Nanobody recognition of the LexA repressor

The target is the LexA repressor from Eubacteriales. LexA keeps the bacterial SOS genes switched off until DNA is damaged.

Target sequence: MSELLNDKQKRVLDFLRRRSQSGIPPTVREICRETGIKSTSSVHAVLLKLNQMGYISKDDKASRSIRLEGAVTAESVPVLGVVTAGIPILAVENIEEYIPVEMSLARDKELFALRVRGDSMIDAAILDGDYVICEQTEWVRSGEIVVALMEDEATVKRYVNRDGVIALMPENDAYEPIYPESLQILGRVVALYRKM

Starting nanobody (VHH) sequence, 124 residues: EVQLVESGGGLVKPGGSLRLSCAASGFTISSKPTAWFRQAPGKEREFVSAISRSGSTLYADSVKGRFTISRDNAKNSLYLQMNSLRAEDTAVYYCAADTITGAADVDEANFGYWGQGTLVTVSS

This is the structural model for those sequences.
């Protein structure tokens, strides 16, 4: 009897249906922007009702992903432009665009992407213009390819730690290892996205 | 000078709880990655938990869900809340701070500052 959608619910569901055809489910913030609903709490309430009515699924673990029932979904990974010390890496002003990745890669991870400039990682098959998909984490182990903040610029290198001697290793013989006095790790590379 | 002083160790029954404290002096607790390591009799020292400068935490698989690392910047102290204790948790527990950089690598070699340890015994 009370299964009819109200106006806000219809607007949100219609947007979700249009967006699902592009392959990437939107965030709550995107829903606010595109539907004209000004409050994220109002959008959360609408999504709860749509979930209760069976129109959508939502991960119970506070996921930012929303899935239409029966739709194939992907996670939108933000591509960051400027990364500086003291500013949250996922701040909205840092985000230039989004890249779709499959949900299995994003499971239980906060992801971001950076566009690669230069050729210091070519022996790891990371080329100029590639996007590196990174897990946001400060925790690394020797041998992992990482994104580090160096002199207020992000760089992609292999992290090597041999008995407390830390080096950021390029994957190109034309470049010298970096032995930092201090280091801020922004994440570790988990995938590569290349447009041909 | 950097100093780390652990306290709070003792005897506890299996399934019990204990909270370890580590008072830091000579540096601000949030300015370096800090960690807990432990060494059981006759074994190598092993990683337990760490907290980064920004507050990100990491746990060894053997303690996940039972132990919680935290710090209190006002008291300049690091803590380890240990719940659901088991006999295999018996060890001397050490507080440690990173020597070199803010890199959050849990390799023991990155930690140049160590406390003297506090004994935790889990026994019936």
């Amino acid at each position: 009897m009370s299964e009819l959608l109200n106006d806000k619910q219809k607007r949100v569901l219609d947007f979700l249906r249009r967006r699902s055809q592009s392959g990437i489910p939107p965030t709550v913030r995107e829903i606010c922007r595109e539907t004209g609903i000004k409050s994220t709490s109002s959008v959360h309430a609408v999504l709860l009702k749509l979930n209760q009515m069976g129109y959508i699924s939502k991960d119970d673990k506070a996921s930012r992903s929303i899935r239409l029932e029966g739709a194939v979904t992907a996670e939108s990974v933000p591509v960051l432009g400027v990364v500086t010390a003291g500013i949250p890496i996922l701040a909205v002003e840092n985000i230039e665009e989004y890249i779709p990745v499959e949900m299995s890669l994003a499971r239980d991870k906060e992801l971001f992407a950076l566009r690669v400039r230069g050729d210091s990682m070519i022996d790891a098959a990371i080329l100029d213009g590639d996007y590196v998909i990174c897990e946001q984490t400060e925790w690394v182990r020797s041998g992992e390819i990482v994104v580090a903040l160096m002199e207020d610029e992000a760089t992609v290198k292999r992290y090597v730690n041999r008995d407390g001697v830390i080096a950021l290793m390029p994957e190109n013989d034309a470049y010298e290892p970096i032995y930092p006095e201090s280091l801020q790790i922004l994440g570790r590379v988990v995938a590569l996205y290349r447009k041909m | 000078e950097v100093q780390l002083v652990e306290s709070g160790g003792g005897l506890v029954k299996p399934g019990g709880s204990l909270r370890l404290s580590c008072a830091a002096s000579g540096f601000t607790i949030s300015s370096k990655p800090t960690a807990w390591f432990r060494q059981a009799p006759g074994k190598e020292r092993e990683f337990v938990s760490a907290i980064s400068r920004s507050g990100s935490t990491l746990y060894a698989d053997s303690v996940k869900g039972r132990f919680t690392i935290s710090r209190d910047n006002a008291k300049n102290s690091l803590y380890l809340q240990m719940n659901s204790l088991r006999a295999e948790d018996t060890a001397v527990y050490y507080c440690a701070a990173d020597t070199i950089t803010g890199a959050a690598d849990v390799d023991e070699a990155n930690f140049g500052y160590w406390g003297q340890g506090t004994l935790v015994t889990v026994s019936s």

The site combines LexA strand residues Y159, N161 and I166 with loops spanning E138 to S142, D163 to G164, and P180 to I185. Residues are numbered sequentially along each chain, without an antibody numbering scheme. All structures here are predicted, and every binding outcome is inferred from them rather than measured.

In the starting design, CDR2 gathers around LexA W139: nanobody A50, S52 and L58 lie against it and S56 hydrogen-bonds to it, while S52 and S54 hydrogen-bond to LexA E138. From CDR3, V106 also meets W139, and A104 pairs its backbone with that of LexA V140. Nanobody D105 hydrogen-bonds to LexA Y159 and N161, and nanobody N110 to N161. Each candidate is made from, and compared with, the best design so far, called the working design.

1. T101S, in CDR3, leaves predicted affinity about the same. The threonine rests against LexA S182, whereas serine only brushes E181, S182 and L183, and nanobody I100 picks up contact with LexA I166. The threonine's methyl group apparently contributes little in this setting, or the new contact offsets its removal. The working design keeps T101.

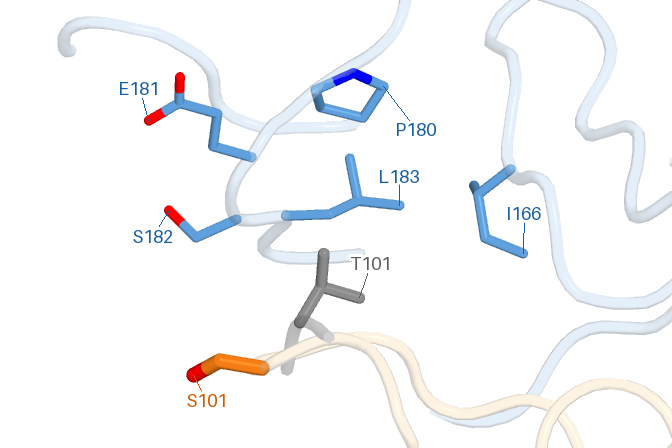
T101S beside LexA I166 and P180 to L183, with the old side chain in gray, the new one in orange and target residues in blue. Here and below, any dashes link polar atoms that lie close in one sampled model; the text counts only contacts that most of the models share.

2. D105I, in CDR3, is expected to reduce affinity. The aspartate hydrogen-bonds to LexA Y159 and N161 and lies against the tyrosine. With isoleucine, the nanobody cannot be placed reliably on the target. A hydrocarbon side chain is unable to make those bonds, which probably accounts for the loss, and D105 stays.

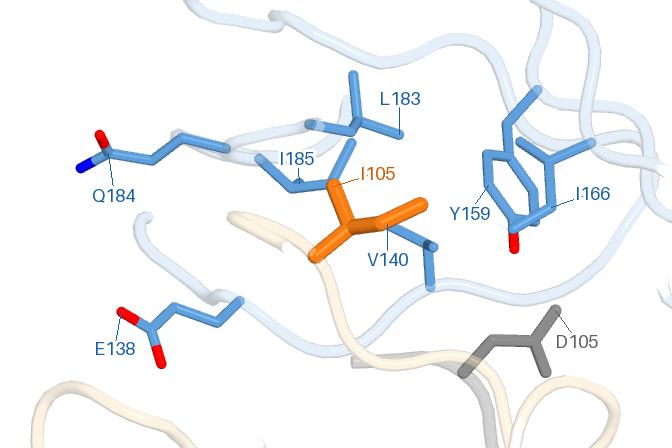
D105I, laid onto the earlier design's pose, among LexA residues including V140, Y159, I166 and L183.

3. S52I, in CDR2, gives a predicted loss. This serine both hydrogen-bonds to LexA E138 and sits against W139. The candidate has no dependable binding geometry, so its contacts are unknown, but isoleucine removes the hydroxyl and adds branched bulk where there may be little room. The serine is retained.

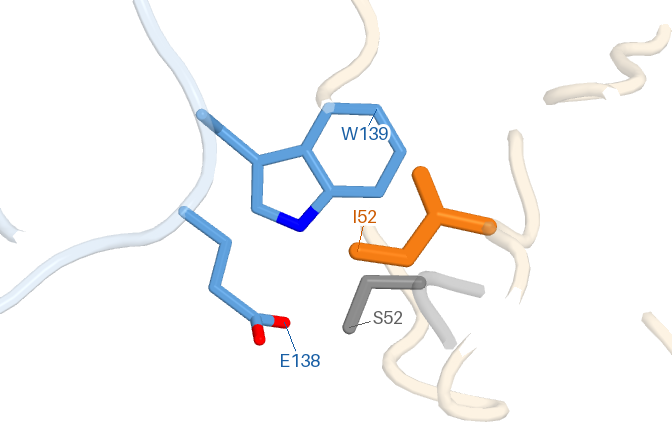
S52I with LexA E138 and W139.

4. T57P, in CDR2, brings a predicted gain. Threonine and proline alike only graze LexA W139, and the contacts change elsewhere: nanobody I100 now meets LexA I166, nanobody T101 forms a backbone-to-backbone hydrogen bond with LexA L183, and nanobody S56 loses its bond to W139. Proline restricts backbone rotation and may favor a better-seated conformation, although its own contacts do not explain the result. T57P enters the working design.

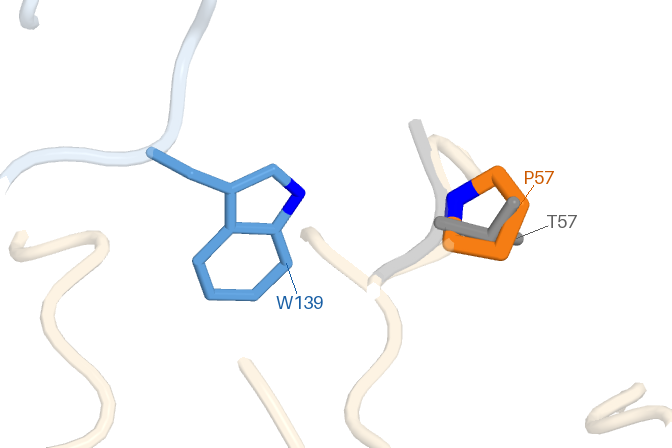
T57P beside LexA W139.

5. A50L, in CDR2, produces a large predicted loss. The alanine's methyl group lies directly against LexA W139, and no trustworthy complex emerges with leucine. Although leucine often pairs well with an aromatic ring, here it probably takes space that the tryptophan needs. The working design is unchanged.

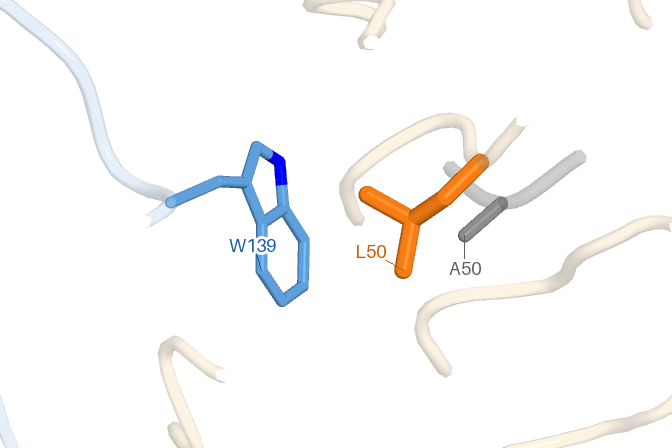
A50L next to LexA W139.

6. A50M, at the same position, is expected to reduce affinity sharply. The alanine's contact with LexA W139 again gives way to an uncertain placement. Methionine is unbranched and more flexible than leucine, so the shared outcome suggests that size matters more than shape here. A50 remains.

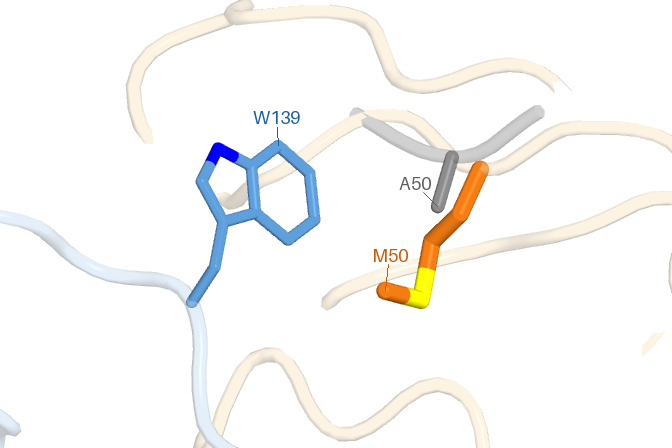
A50M next to LexA W139.

7. D105Q, in CDR3, leads to a large predicted loss and is set aside. Glutamine could in principle take over the aspartate's hydrogen bonds to LexA Y159 and N161, but it is longer and uncharged, and the candidate finds no convincing fit. Taken with D105I, this suggests that the site favors the reach or charge of a short carboxylate, and that polarity alone is insufficient.

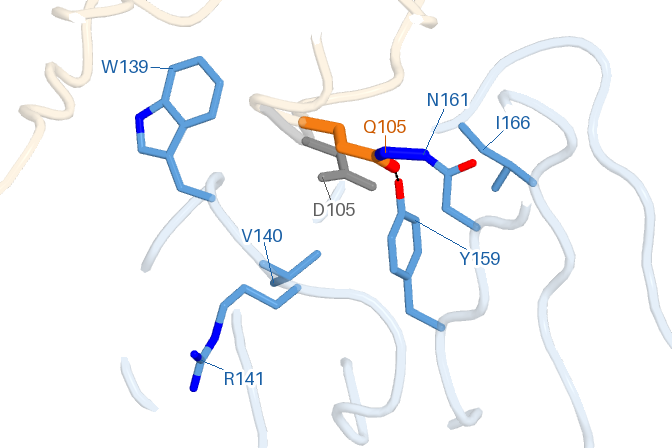
D105Q among LexA W139, V140, R141, Y159, N161 and I166.

8. S54N, in CDR2, lowers predicted affinity. The serine hydrogen-bonds to LexA E138, while the asparagine complex is too uncertain for contacts to be assigned. An amide can also donate to a carboxylate, but its donor sits farther from the backbone and may be poorly placed. The working design keeps S54.

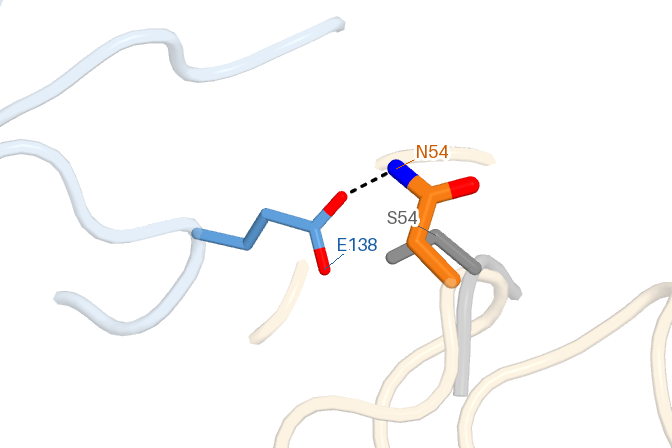
S54N with LexA E138.

9. A104L, in CDR3, is expected to reduce affinity greatly. The alanine tucks against LexA E138 and W139 while its backbone hydrogen-bonds to that of V140. With leucine, the binding mode is unresolved. Backbone pairing requires a close approach, which the larger side chain plausibly obstructs, and A104 is kept.

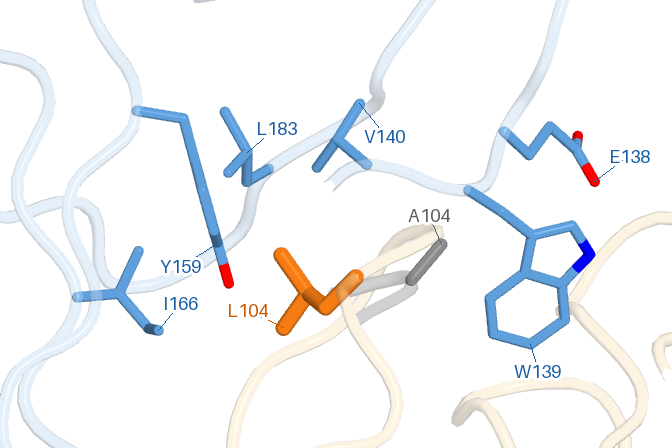
A104L surrounded by LexA E138, W139, V140, Y159, I166 and L183.

10. I100N, in CDR3, yields a large predicted gain. Isoleucine makes a nonpolar contact with LexA I166, whereas asparagine hydrogen-bonds to the backbone of G164. Nanobody T101 now lies against LexA I166 and E181, and nanobody S56 recovers its bond to W139. Glycine leaves its backbone accessible, so the amide may anchor CDR3 there while its neighbor takes over the nonpolar contact. The working design becomes T57P/I100N.

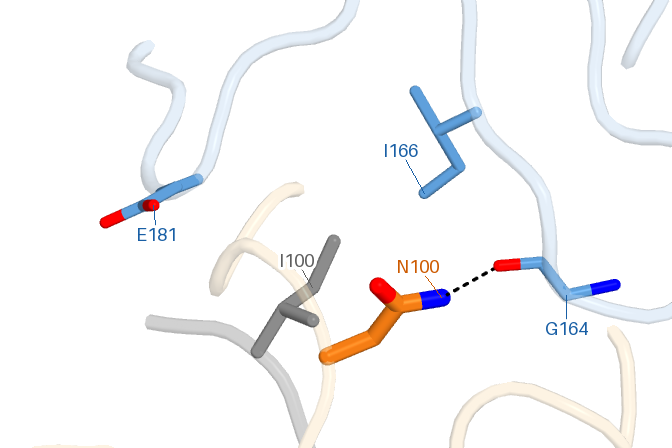
I100N with LexA G164, I166 and E181.

11. I51V, in CDR2, makes no appreciable difference to predicted affinity. Both side chains have only glancing contact with LexA W139, so shortening the residue by a carbon seems to remove nothing the interface relies on. The mutation is not carried forward.

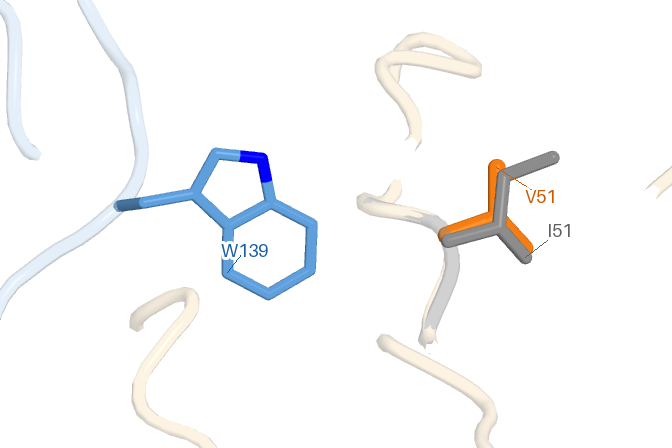
I51V near LexA W139.

12. T101S, now in the T57P/I100N background, gives a predicted loss. Here the threonine contacts LexA I166, P180, E181 and S182 and pairs its backbone with L183, while serine holds no stable contact. Among other shifts, nanobody A103 leaves L183 and nanobody A104 trades LexA E138 for I185. The same mutation is neutral in candidate 1, probably because the threonine there has less to lose. It is not adopted.

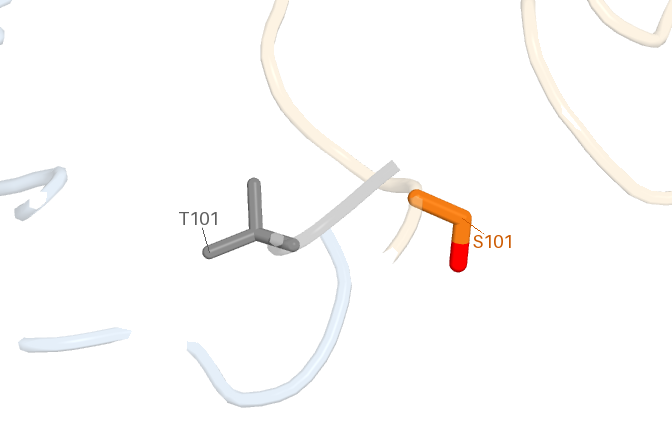
T101S, with the old binder laid onto the new pose and no LexA residue close enough to be drawn.

13. N110R, in CDR3, causes a steep drop in predicted affinity. The asparagine's hydrogen bond to LexA N161 is replaced by marginal contact with N161 and W139. Nanobody N100 also loses its bond to LexA G164, and nanobody T101 its contact with I166. Arginine appears too long for the amide's role and may displace other parts of the loop. N110 stays.

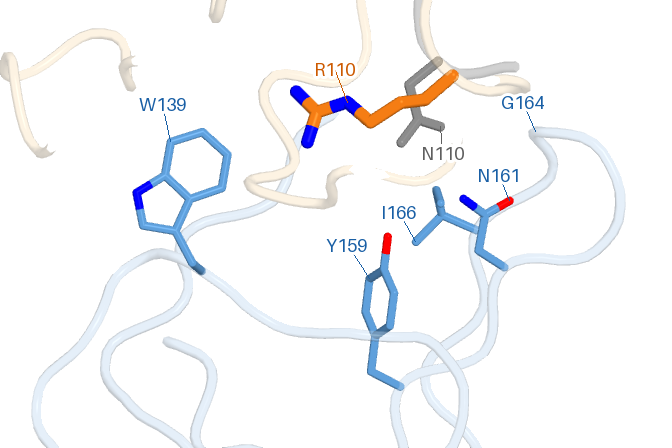
N110R with LexA W139, Y159, N161, G164 and I166.

14. A104I, in CDR3, results in a large predicted loss. Where alanine fits against LexA E138 and W139 and pairs with the V140 backbone, isoleucine gives no credible bound arrangement. Since leucine and isoleucine branch at different points yet fare alike, excess volume is the likely common cause. The alanine is retained.

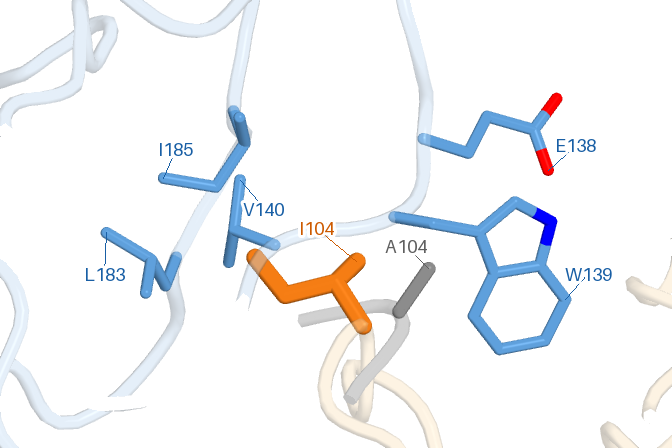
A104I among LexA E138, W139, V140, L183 and I185.

15. S54R, in CDR2, is expected to reduce affinity. The serine's hydrogen bond to LexA E138 becomes a salt bridge, with the arginine lying along the glutamate. These contacts look favorable and do not explain the loss. Ordering and desolvating a long, charged side chain may cost more than the ion pair returns, and together with S54N the result suggests a preference for a short donor. S54 remains.

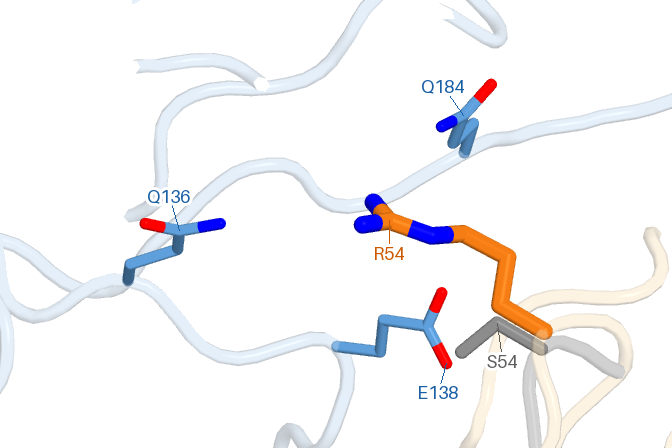
S54R with LexA Q136, E138 and Q184.

16. A103S, in CDR3, comes out as a predicted loss. Alanine sits against LexA L183, whereas serine only skims I166. Nanobody A104 gains contact with LexA Y159 and I185, but nanobody T101 parts from I166 and E181. A hydroxyl is probably ill suited to these nonpolar neighbors, and the working design keeps A103.

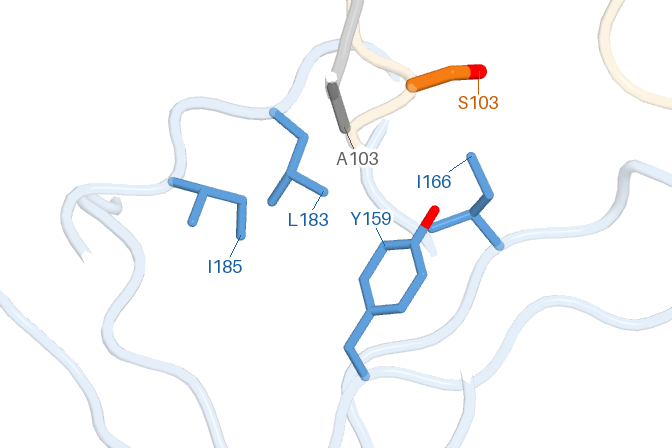
A103S among LexA Y159, I166, L183 and I185.

17. S56T, in CDR2, weakens predicted binding and is not kept. Serine hydrogen-bonds to LexA W139 through its side chain, while with threonine the bond involves the backbone. That switch is an incomplete explanation, since candidate 4 improves despite losing the serine's bond. The added methyl group may fit poorly beside the tryptophan.

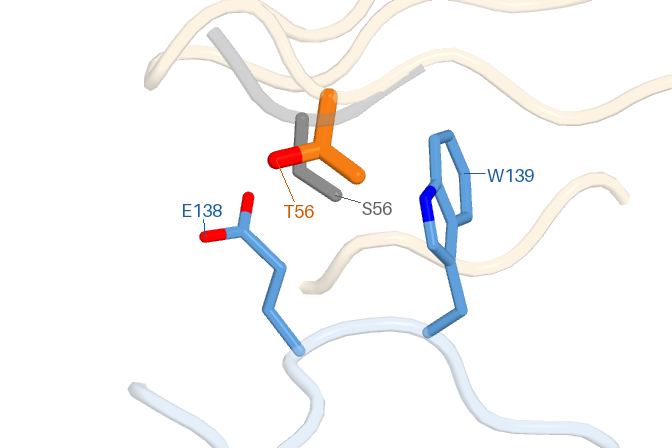
S56T with LexA E138 and W139.

18. T101P, in CDR3, is expected to enhance affinity. Proline keeps the contact with LexA S182 and the backbone bond to L183, but gives up I166, P180 and E181. Nanobody A103 moves from L183 to I166, nanobody A104 leaves E138 and gains a backbone hydrogen bond to Y159, and the bond between nanobody S56 and W139 shifts to the backbone. The ring may hold CDR3 in a productive shape, which the more flexible serine would not do. T101P joins the working design.

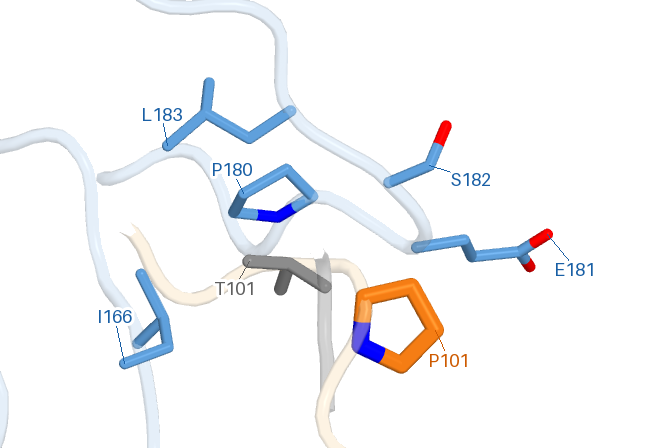
T101P beside LexA I166, P180, E181, S182 and L183.

The best design overall is T57P/I100N/T101P, with a large predicted gain over the start and a confidently modelled interface.

Final sequence: EVQLVESGGGLVKPGGSLRLSCAASGFTISSKPTAWFRQAPGKEREFVSAISRSGSPLYADSVKGRFTISRDNAKNSLYLQMNSLRAEDTAVYYCAADTNPGAADVDEANFGYWGQGTLVTVSS

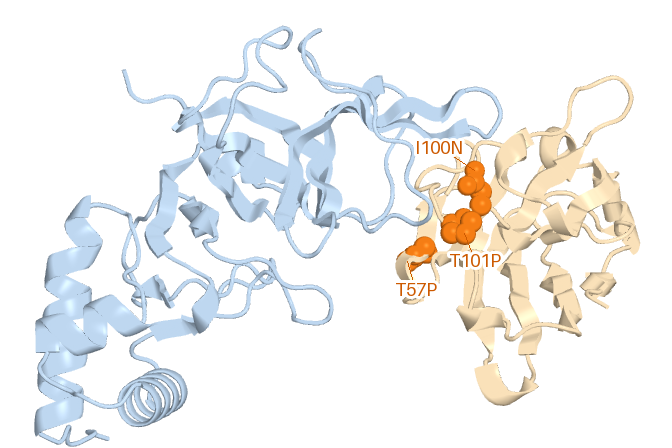
The whole final complex, with LexA in pale blue, the nanobody in pale orange and the side chains changed by T57P/I100N/T101P as orange spheres.

Around LexA E138 and W139, the predictions favor a close fit built largely from small side chains. Nanobody A50, S52, L58 and V106 surround the tryptophan, while the short hydroxyls of S52 and S54 engage the glutamate. Every enlargement tried at nanobody positions 50, 52, 54 and 56 is expected to reduce affinity, even one that forms a salt bridge.

In CDR3, the predictions favor compact polar groups with specific partners: N100 for the LexA G164 backbone, D105 for LexA Y159 and N161, and N110 for N161. Alanine suits nanobody position 103, beside LexA I166, and position 104, where the backbone pairs with LexA V140. Proline is favored at nanobody positions 57 and 101, probably because it shapes the loops. The CDR3 changes to avoid are added bulk at 104, replacement of the aspartate at 105, arginine at 110, and serine at 103 or at a well-engaged 101. As modelled, this surface rewards a binder that approaches closely, pairs with exposed backbone and places short hydrogen-bonding side chains within reach of their partners.